# Nanobody design against a phycobilisome protein

The target is a phycobilisome protein from Pleurocapsales.

Target sequence: MVVYFDRVKQISSKAYQMQKSTGLDFEECVEILEAIRKEVGDFCFWGANERLYKLILGYRQEGYPPRRAAFKALQDFYCQN

Starting nanobody, numbered sequentially along the chain: QVQLVESGGGLVQPGGSLRLSCVASGFTVSSYIMNWFRQAPGKEREFVAGVFGNSGSTYYADSVKGRFTVSRDDAKNTVYLQMNSLKPEDTGVYYCKRAGFEPEEYLWGQGTQVTVSS

The predicted pose of the binder on its target:
């Protein structure tokens, strides 16, 4: 229960931050952030930041679905030195 | 103390195979994104392959897709790189890297030499 509640609070806070950064709909930001957390895990998830969100926005503007945009943006982010 | 130790490099003929290992100490590999990079003499390090922490999903540089496979054994806290159909251009020092969103999370291994030559 506590772990689940903490994760929900974490997603909502991050989604608000992402929405302010990208202008994407709040529910879409939640969907994207859940996809990110599923891929990277809780330890890395807290580091998600505006650099990643701008990569995601770029892929969303190219027409990629939310989960695929998240995955491609993660790949681009982690291919850097 | 946290560290990454690569092994399994060597000299191999074109078309051959090698399997690299990266043993992690002081942290759990499944909590991070783990990548392989390589560096040829006089060149910048370049991305090769990676595996996401929670999901275990893998991703590859275009130059190695279909030939290399990255995998992870959580029980041994080890990341592997299976390299098949090796080419001379695959020659270089291969590094295991712990990745994250912040540079403070980054950790590099010492590297292991792979040489593909007739």
């Amino acid at each position: 229960m506590v772990v689940y509640f903490d994760r929900v609070k974490q997603i909502s806070s991050k989604a608000y931050q992402m929405q302010k950064s990208t202008g994407l709909d709040f529910e879409e930001c939640v969907e994207i952030l859940e996809a990110i957390r599923k891929e990277v895990g809780d330890f890395c998830f807290w580091g998600a930041n505006e650099r990643l969100y701008k990569l995601i926005l770029g892929y969303r503007q190219e027409g990629y679905p939310p989960r695929r945009a998240a995955f491609k943006a993660l790949q681009d982010f982690y291919c850097q030195n | 103390q946290v560290q990454l130790v690569e092994s399994g490099g060597g000299l191999v003929q074109p078309g051959g195979s090698l399997r690299l290992s990266c043993v992690a100490s002081g942290f759990t590999v499944s909590s991070y994104i783990m990548n392989w990079f390589r560096q040829a003499p006089g060149k910048e390090r370049e991305f090769v392959a990676g595996v996401f922490g929670n999901s275990g999903s893998t991703y590859y540089a275009d130059s190695v897709k279909g030939r290399f496979t990255v995998s992870r054994d959580d029980a041994k806290n080890t990341v592997y790189l299976q390299m098949n159909s090796l080419k001379p251009e695959d020659t270089g020092v291969y590094y295991c890297k712990r990745a994250g969103f912040e540079p403070e999370e980054y950790l590099w291994g010492q590297g292991t030499q792979v040489t593909v030559s007739s």

All structures here, and every gain, loss or tie, are computed estimates rather than measurements.

## G100L + F101I

In the binder's CDR3, G100 grazes target F77 and Y78, while F101 lies against target C44, G47, A48, L52, L74, F77 and Y78. Predicted binding is essentially unchanged, and the starting design remains the parent.

L100 reaches target F43 and C44. I101 keeps G47, A48, F77 and Y78 but loses the rest. Both new residues make backbone hydrogen bonds to target Y78, and binder F52 loses contact with it. The added leucine may offset the missing ring.

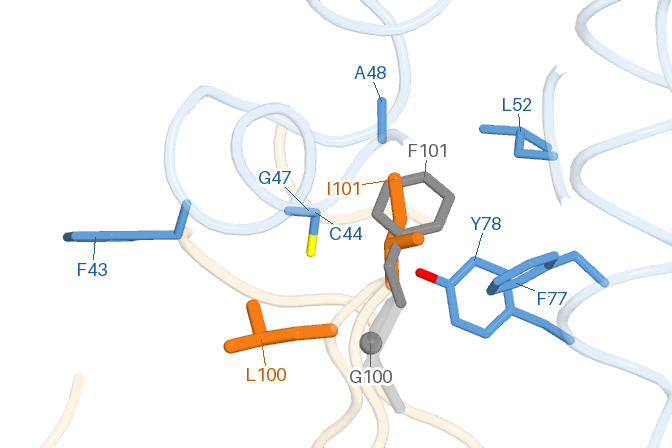
G100L + F101I near target F43, C44, F77 and Y78, with old side chains gray, new ones orange and target residues blue. Each close-up shows one of several predicted models, with close polar atoms joined by dashes; the discussion ignores those that don't recur across predictions.

## G53H + N54L

In CDR2, G53 brushes target E39 and V40. Binder N54 touches target K38, V40 and G41 and hydrogen-bonds to the backbone of K38 and E39. The candidate ranks worse and is dropped.

Its binding mode is uncertain. Histidine could crowd the loop, and leucine has no side-chain hydrogen bond to offer, but the effects cannot be separated.

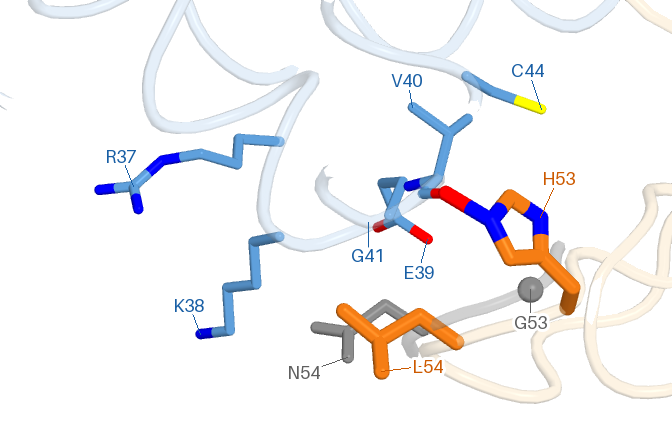
G53H + N54L beside target R37 to G41 and C44.

## F52G

The binder's F52, in CDR2, rests against target F71, L74 and Y78. Removing its side chain is predicted to impair binding, so the parent stays.

No reliable complex emerges. Glycine probably leaves this hydrophobic patch uncovered and may also loosen the loop.

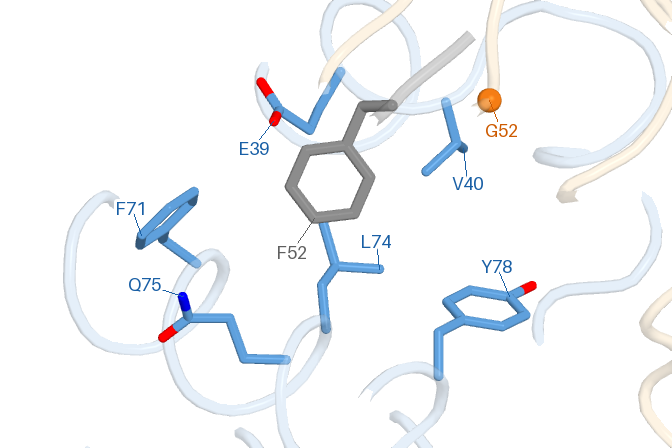
F52G with target F71, L74, Q75 and Y78.

## N54K + S55N

Binder N54 bonds to the backbone of target K38 and E39, and its neighbor S55 holds E39 through backbone pairing and a further hydrogen bond. Predicted affinity falls, and neither edit is kept.

The candidate cannot be placed with confidence. Larger side chains might disturb the close fit around target E39, though either edit could be responsible.

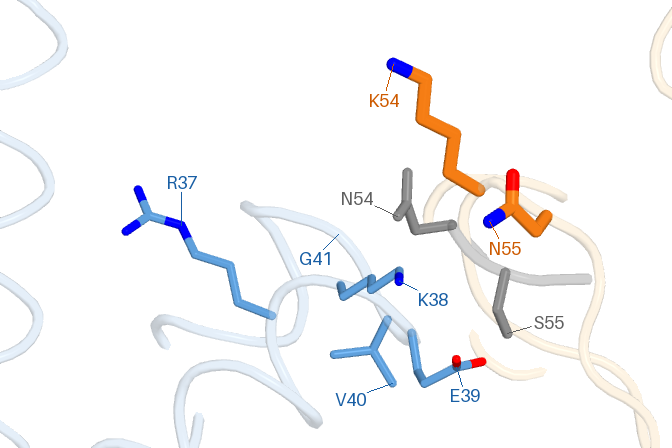
N54K + S55N along target R37 to G41.

## F52M

Methionine replaces the binder ring that covers target F71, L74 and Y78. This candidate ranks about level with the parent, which is retained.

M52 keeps target F71 and L74 and trades Y78 for E39. Elsewhere, binder Y106 gains target N81, while binder I33 and N54 lose packing against target C44 and K38, respectively. A flexible hydrophobic chain seems able to do much of the ring's job.

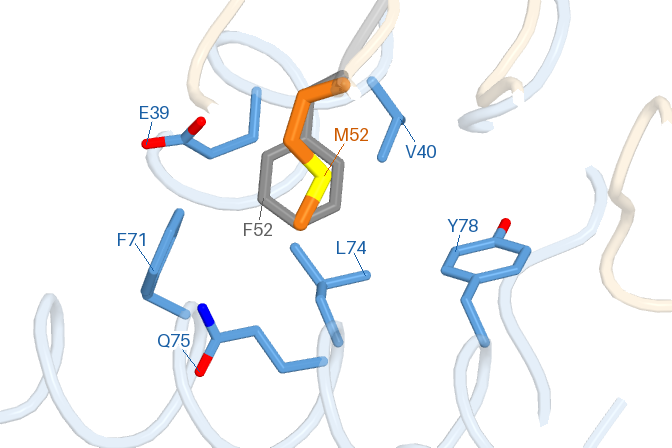
F52M among target E39, F71, L74 and Y78.

## N35V + G53W

N35, in CDR1, hydrogen-bonds to the backbone of target Y78, and binder G53 lightly touches target E39 and V40. With both replaced, predicted binding is weaker and the parent stands.

The modelled position is unreliable. Valine cannot make the asparagine's hydrogen bond, and tryptophan may be too large for the glycine's place.

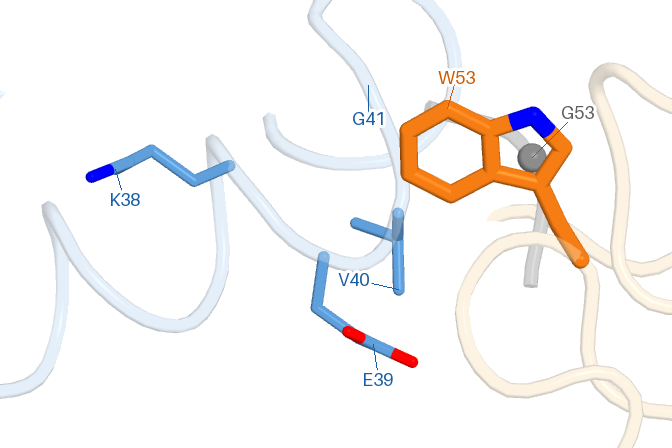
G53W beside target K38, E39, V40 and G41.

## G53D + E105D

Both binder positions make only glancing contact: G53 with target E39 and V40, and E105, in CDR3, with target C44. The pair is predicted to improve binding, and this candidate becomes the parent.

D53 sits against target V40 and hydrogen-bonds to the backbone of G41, whereas D105 has no lasting target contact. Binder N54 gains a bond to the backbone of target R37 but stops packing against K38. Binder F52 loses target Y78, and F101 loses L74. A short polar side chain at 53 plausibly helps anchor CDR2, although neither edit is tested alone.

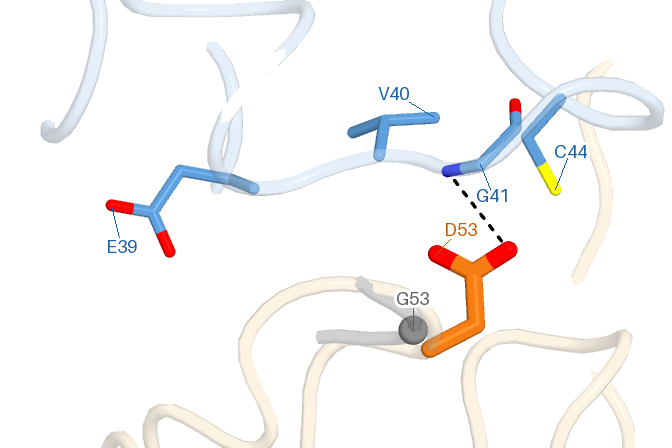
G53D with target E39, V40, G41 and C44.

## F52I

In the new parent, binder F52 contacts target E39, F71 and L74. Predicted affinity falls with isoleucine, and the edit is discarded.

No dependable binding mode is found. Since methionine is tolerated in the starting design, shape probably matters as well as hydrophobicity: isoleucine is shorter and branches next to the backbone.

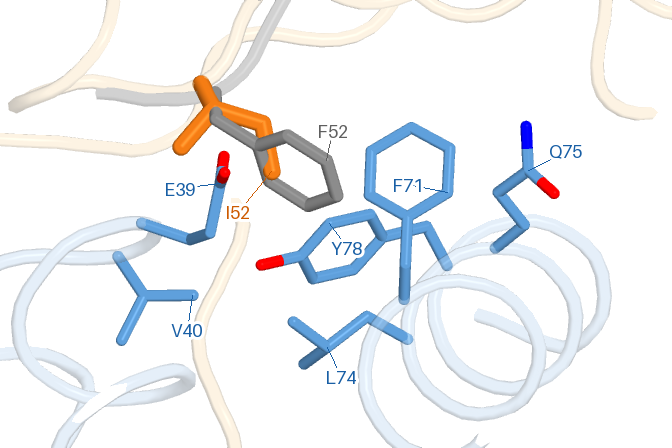
F52I facing target E39, F71, L74 and Y78.

## F52I + N54K

Binder F52 lies against target E39, F71 and L74, while N54 bonds to the target backbone from R37 to E39 and touches V40 and G41. The combination ranks worse and is set aside.

Its placement is again uncertain. F52I is unfavorable alone, so this result says little about the lysine.

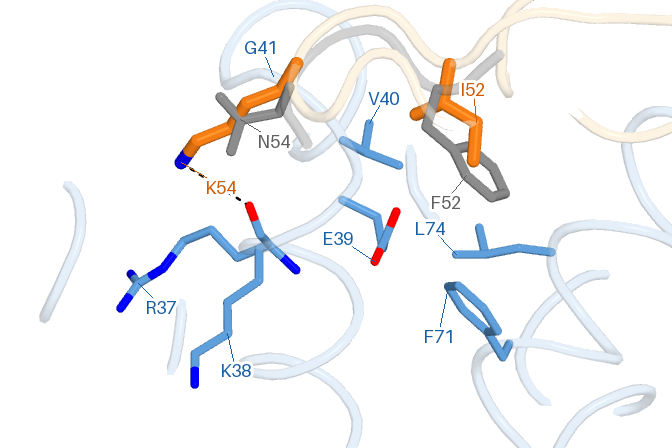
F52I + N54K near target R37 to G41, F71 and L74.

## S55T

Binder S55 nestles against target E39 and hydrogen-bonds with it, including backbone to backbone. Threonine is predicted to impair binding, so serine stays.

The model gives no trustworthy contacts. Threonine retains a hydroxyl, which suggests that its extra methyl group or its backbone preferences suit this turn poorly.

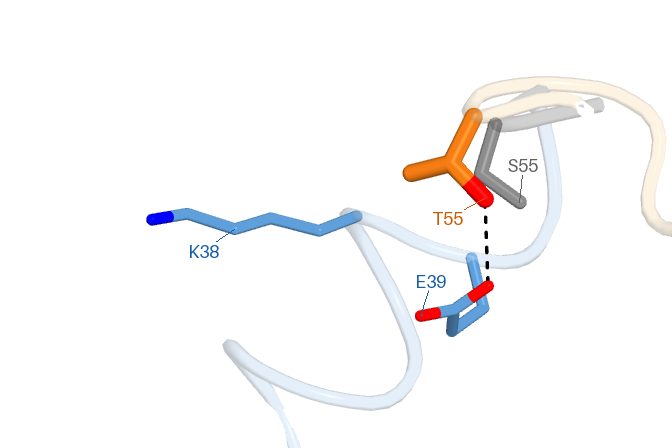
S55T next to target K38 and E39.

## F101T + Y106G

In this parent's CDR3, F101 touches target G47 and F77, and Y106 touches target N81. Predicted binding is far weaker, and the candidate is rejected.

It has no well-defined position on the target. Removing both aromatic rings probably costs buried surface and may change the shape of CDR3, but the share of each edit is unknown.

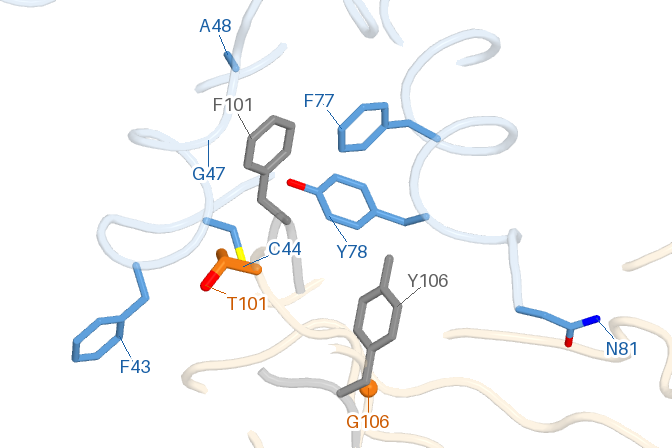
F101T + Y106G laid onto the parent's pose, with target G47, F77, Y78 and N81.

## Y59A

The binder's Y59, at the end of CDR2, leans on target Q75 and C79. Predicted affinity falls sharply with alanine, and the parent is unchanged.

The complex is no longer modelled with confidence. This single edit shows that the predictions depend on the tyrosine, probably because its ring covers a stretch of target helix that a methyl group cannot reach.

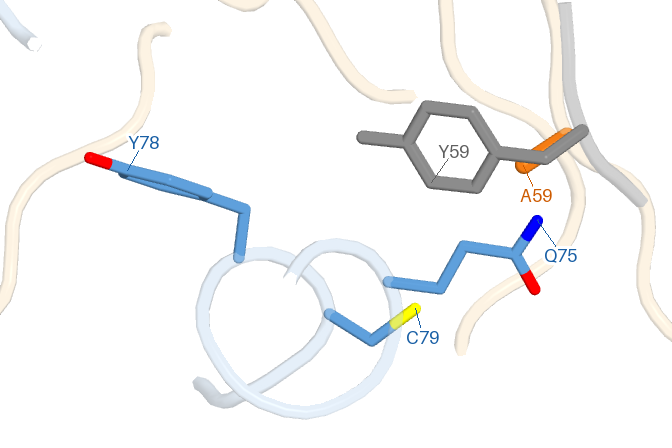
Y59A laid onto the parent's pose, with target Q75, Y78 and C79.

## F52Y

This edit adds a hydroxyl to the binder ring that meets target E39, F71 and L74. The candidate ranks worse, so phenylalanine remains.

Without a reliable structure the cause is unclear. The hydroxyl may lack room or a hydrogen-bonding partner in these largely nonpolar surroundings.

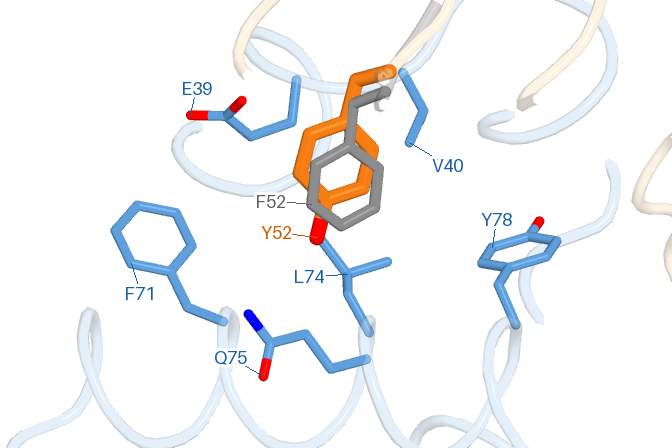
F52Y with target E39, F71, L74 and Y78.

## I33G + N54K

I33, in CDR1, contacts target C44 and Y78. Binder N54 bonds to the target backbone from R37 to E39 and touches V40 and G41. Predicted binding is far stronger, and both edits pass into a new parent.

G33 only skims target Y78. K54 keeps the asparagine's contacts except the bond to target K38. Binder Y32 now reaches target C44, and binder F52 gains target Q75 and Y78. Removing the isoleucine may let its neighbors settle closer to the target. Lysine also appears in earlier candidates that rank worse, so its effect may depend on the accompanying edit, and neither change can take the credit alone.

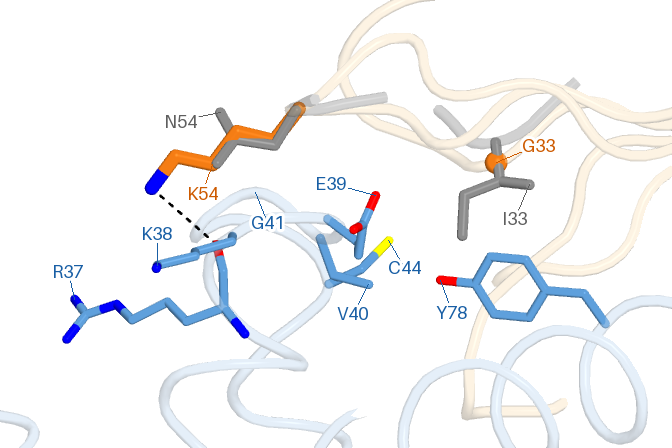
I33G + N54K near target R37 to G41, C44 and Y78.

## A99V

In CDR3, A99 sits against target Y78. Predicted affinity rises with valine, and the edit is carried forward.

V99 touches the same tyrosine and gains no new partner. Its extra methyl groups probably fill the space beside the ring more snugly.

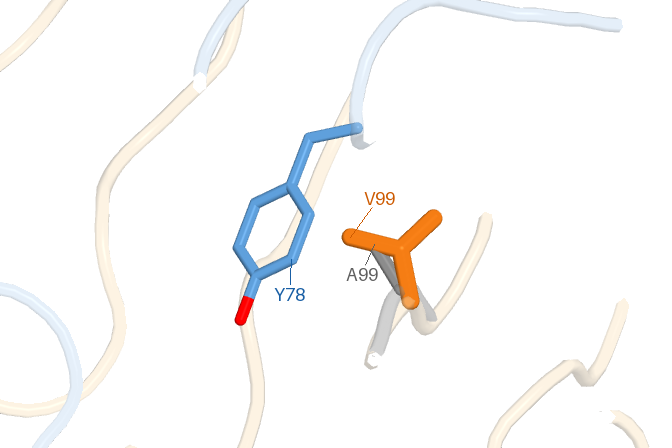
A99V against target Y78.

## S57N + F101Y

S57, in CDR2, hydrogen-bonds to target E39. Binder F101 is now surrounded by target V40, C44, F45, G47, A48, L52, L74, F77 and Y78, with a backbone hydrogen bond to N49. The candidate ranks far worse and is not kept.

N57 preserves the bond to target E39. Y101 loses target V40, F45 and L74, and its backbone bond moves to R51. Binder D53 gives up target Y78 for the G41 backbone, K54 gains a bond to the target R37 backbone, and Y32 loses target C44. A hydroxyl that fits poorly in the hydrophobic pocket is the likelier cause, though F101Y is not isolated.

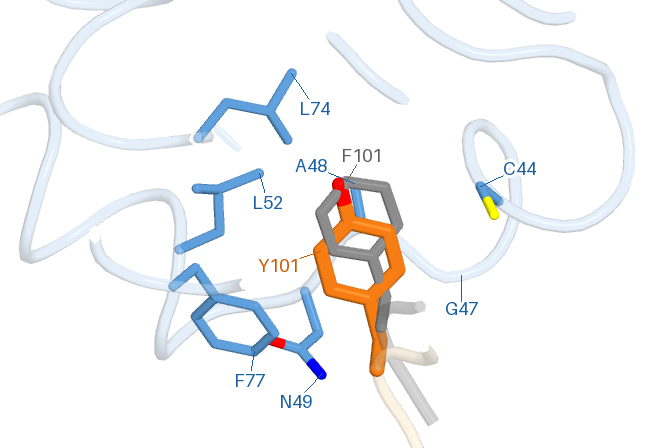
F101Y among target C44, G47, A48, L52, L74 and F77.

## S57L

Leucine replaces binder S57, which hydrogen-bonds to target E39. Predicted binding holds about steady, and the parent is retained.

L57 makes only faint contact with target E39 and F71, while binder framework residue F37 picks up target Q80. The serine's hydrogen bond appears dispensable in this setting.

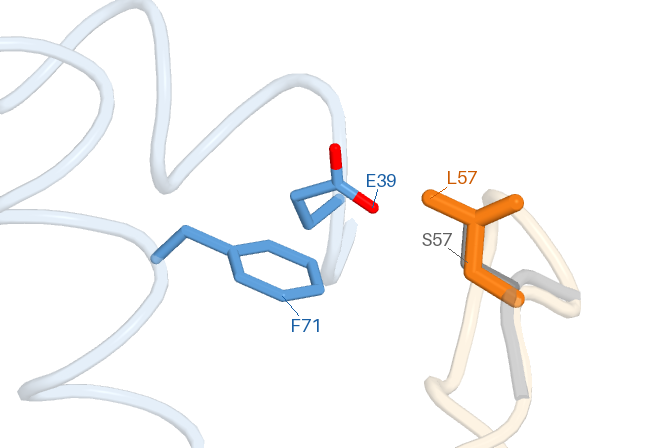
S57L near target E39 and F71.

## What the predictions favor

The best design carries I33G + G53D + N54K + A99V + E105D. It ranks far better than the start, and its interface is modelled with confidence.

Final sequence: QVQLVESGGGLVQPGGSLRLSCVASGFTVSSYGMNWFRQAPGKEREFVAGVFDKSGSTYYADSVKGRFTVSRDDAKNTVYLQMNSLKPEDTGVYYCKRVGFEPEDYLWGQGTQVTVSS

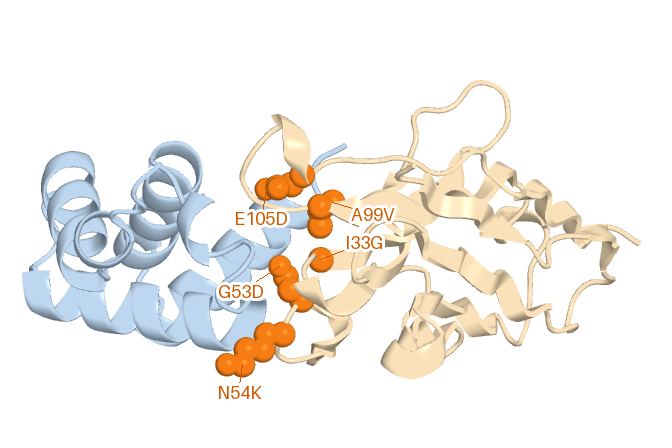
The final complex, with the target pale blue, the binder pale orange and side chains that differ from the start as orange spheres.

The predictions favor hydrophobic coverage of the target helix running from F71 to C79. Binder F52 covers F71, L74, Q75 and Y78, Y59 covers Q75 and C79, and V99 fits against Y78. Binder F101 occupies the neighboring pocket that includes target F45, L52 and F77. Methionine is tolerated at binder position 52, as is isoleucine at 101 alongside G100L, both tested only in the starting design.

Around target E39 to G41, the favored CDR2 is polar, with D53, K54 and S55. The latter two pair with the backbone of target E39, and D53 ends up hydrogen-bonded to target Y78. The support for D53 comes together with D105, and that for K54 together with the small G33, so these are best carried as pairs. Binder position 57 appears more permissive.

The edits to avoid on the binder are glycine, isoleucine or tyrosine at 52, threonine at 55 and alanine at 59, each predicted to weaken binding alone. Bulky rings at 53 and threonine or tyrosine at 101 also look unfavorable, though that evidence comes only from combined edits.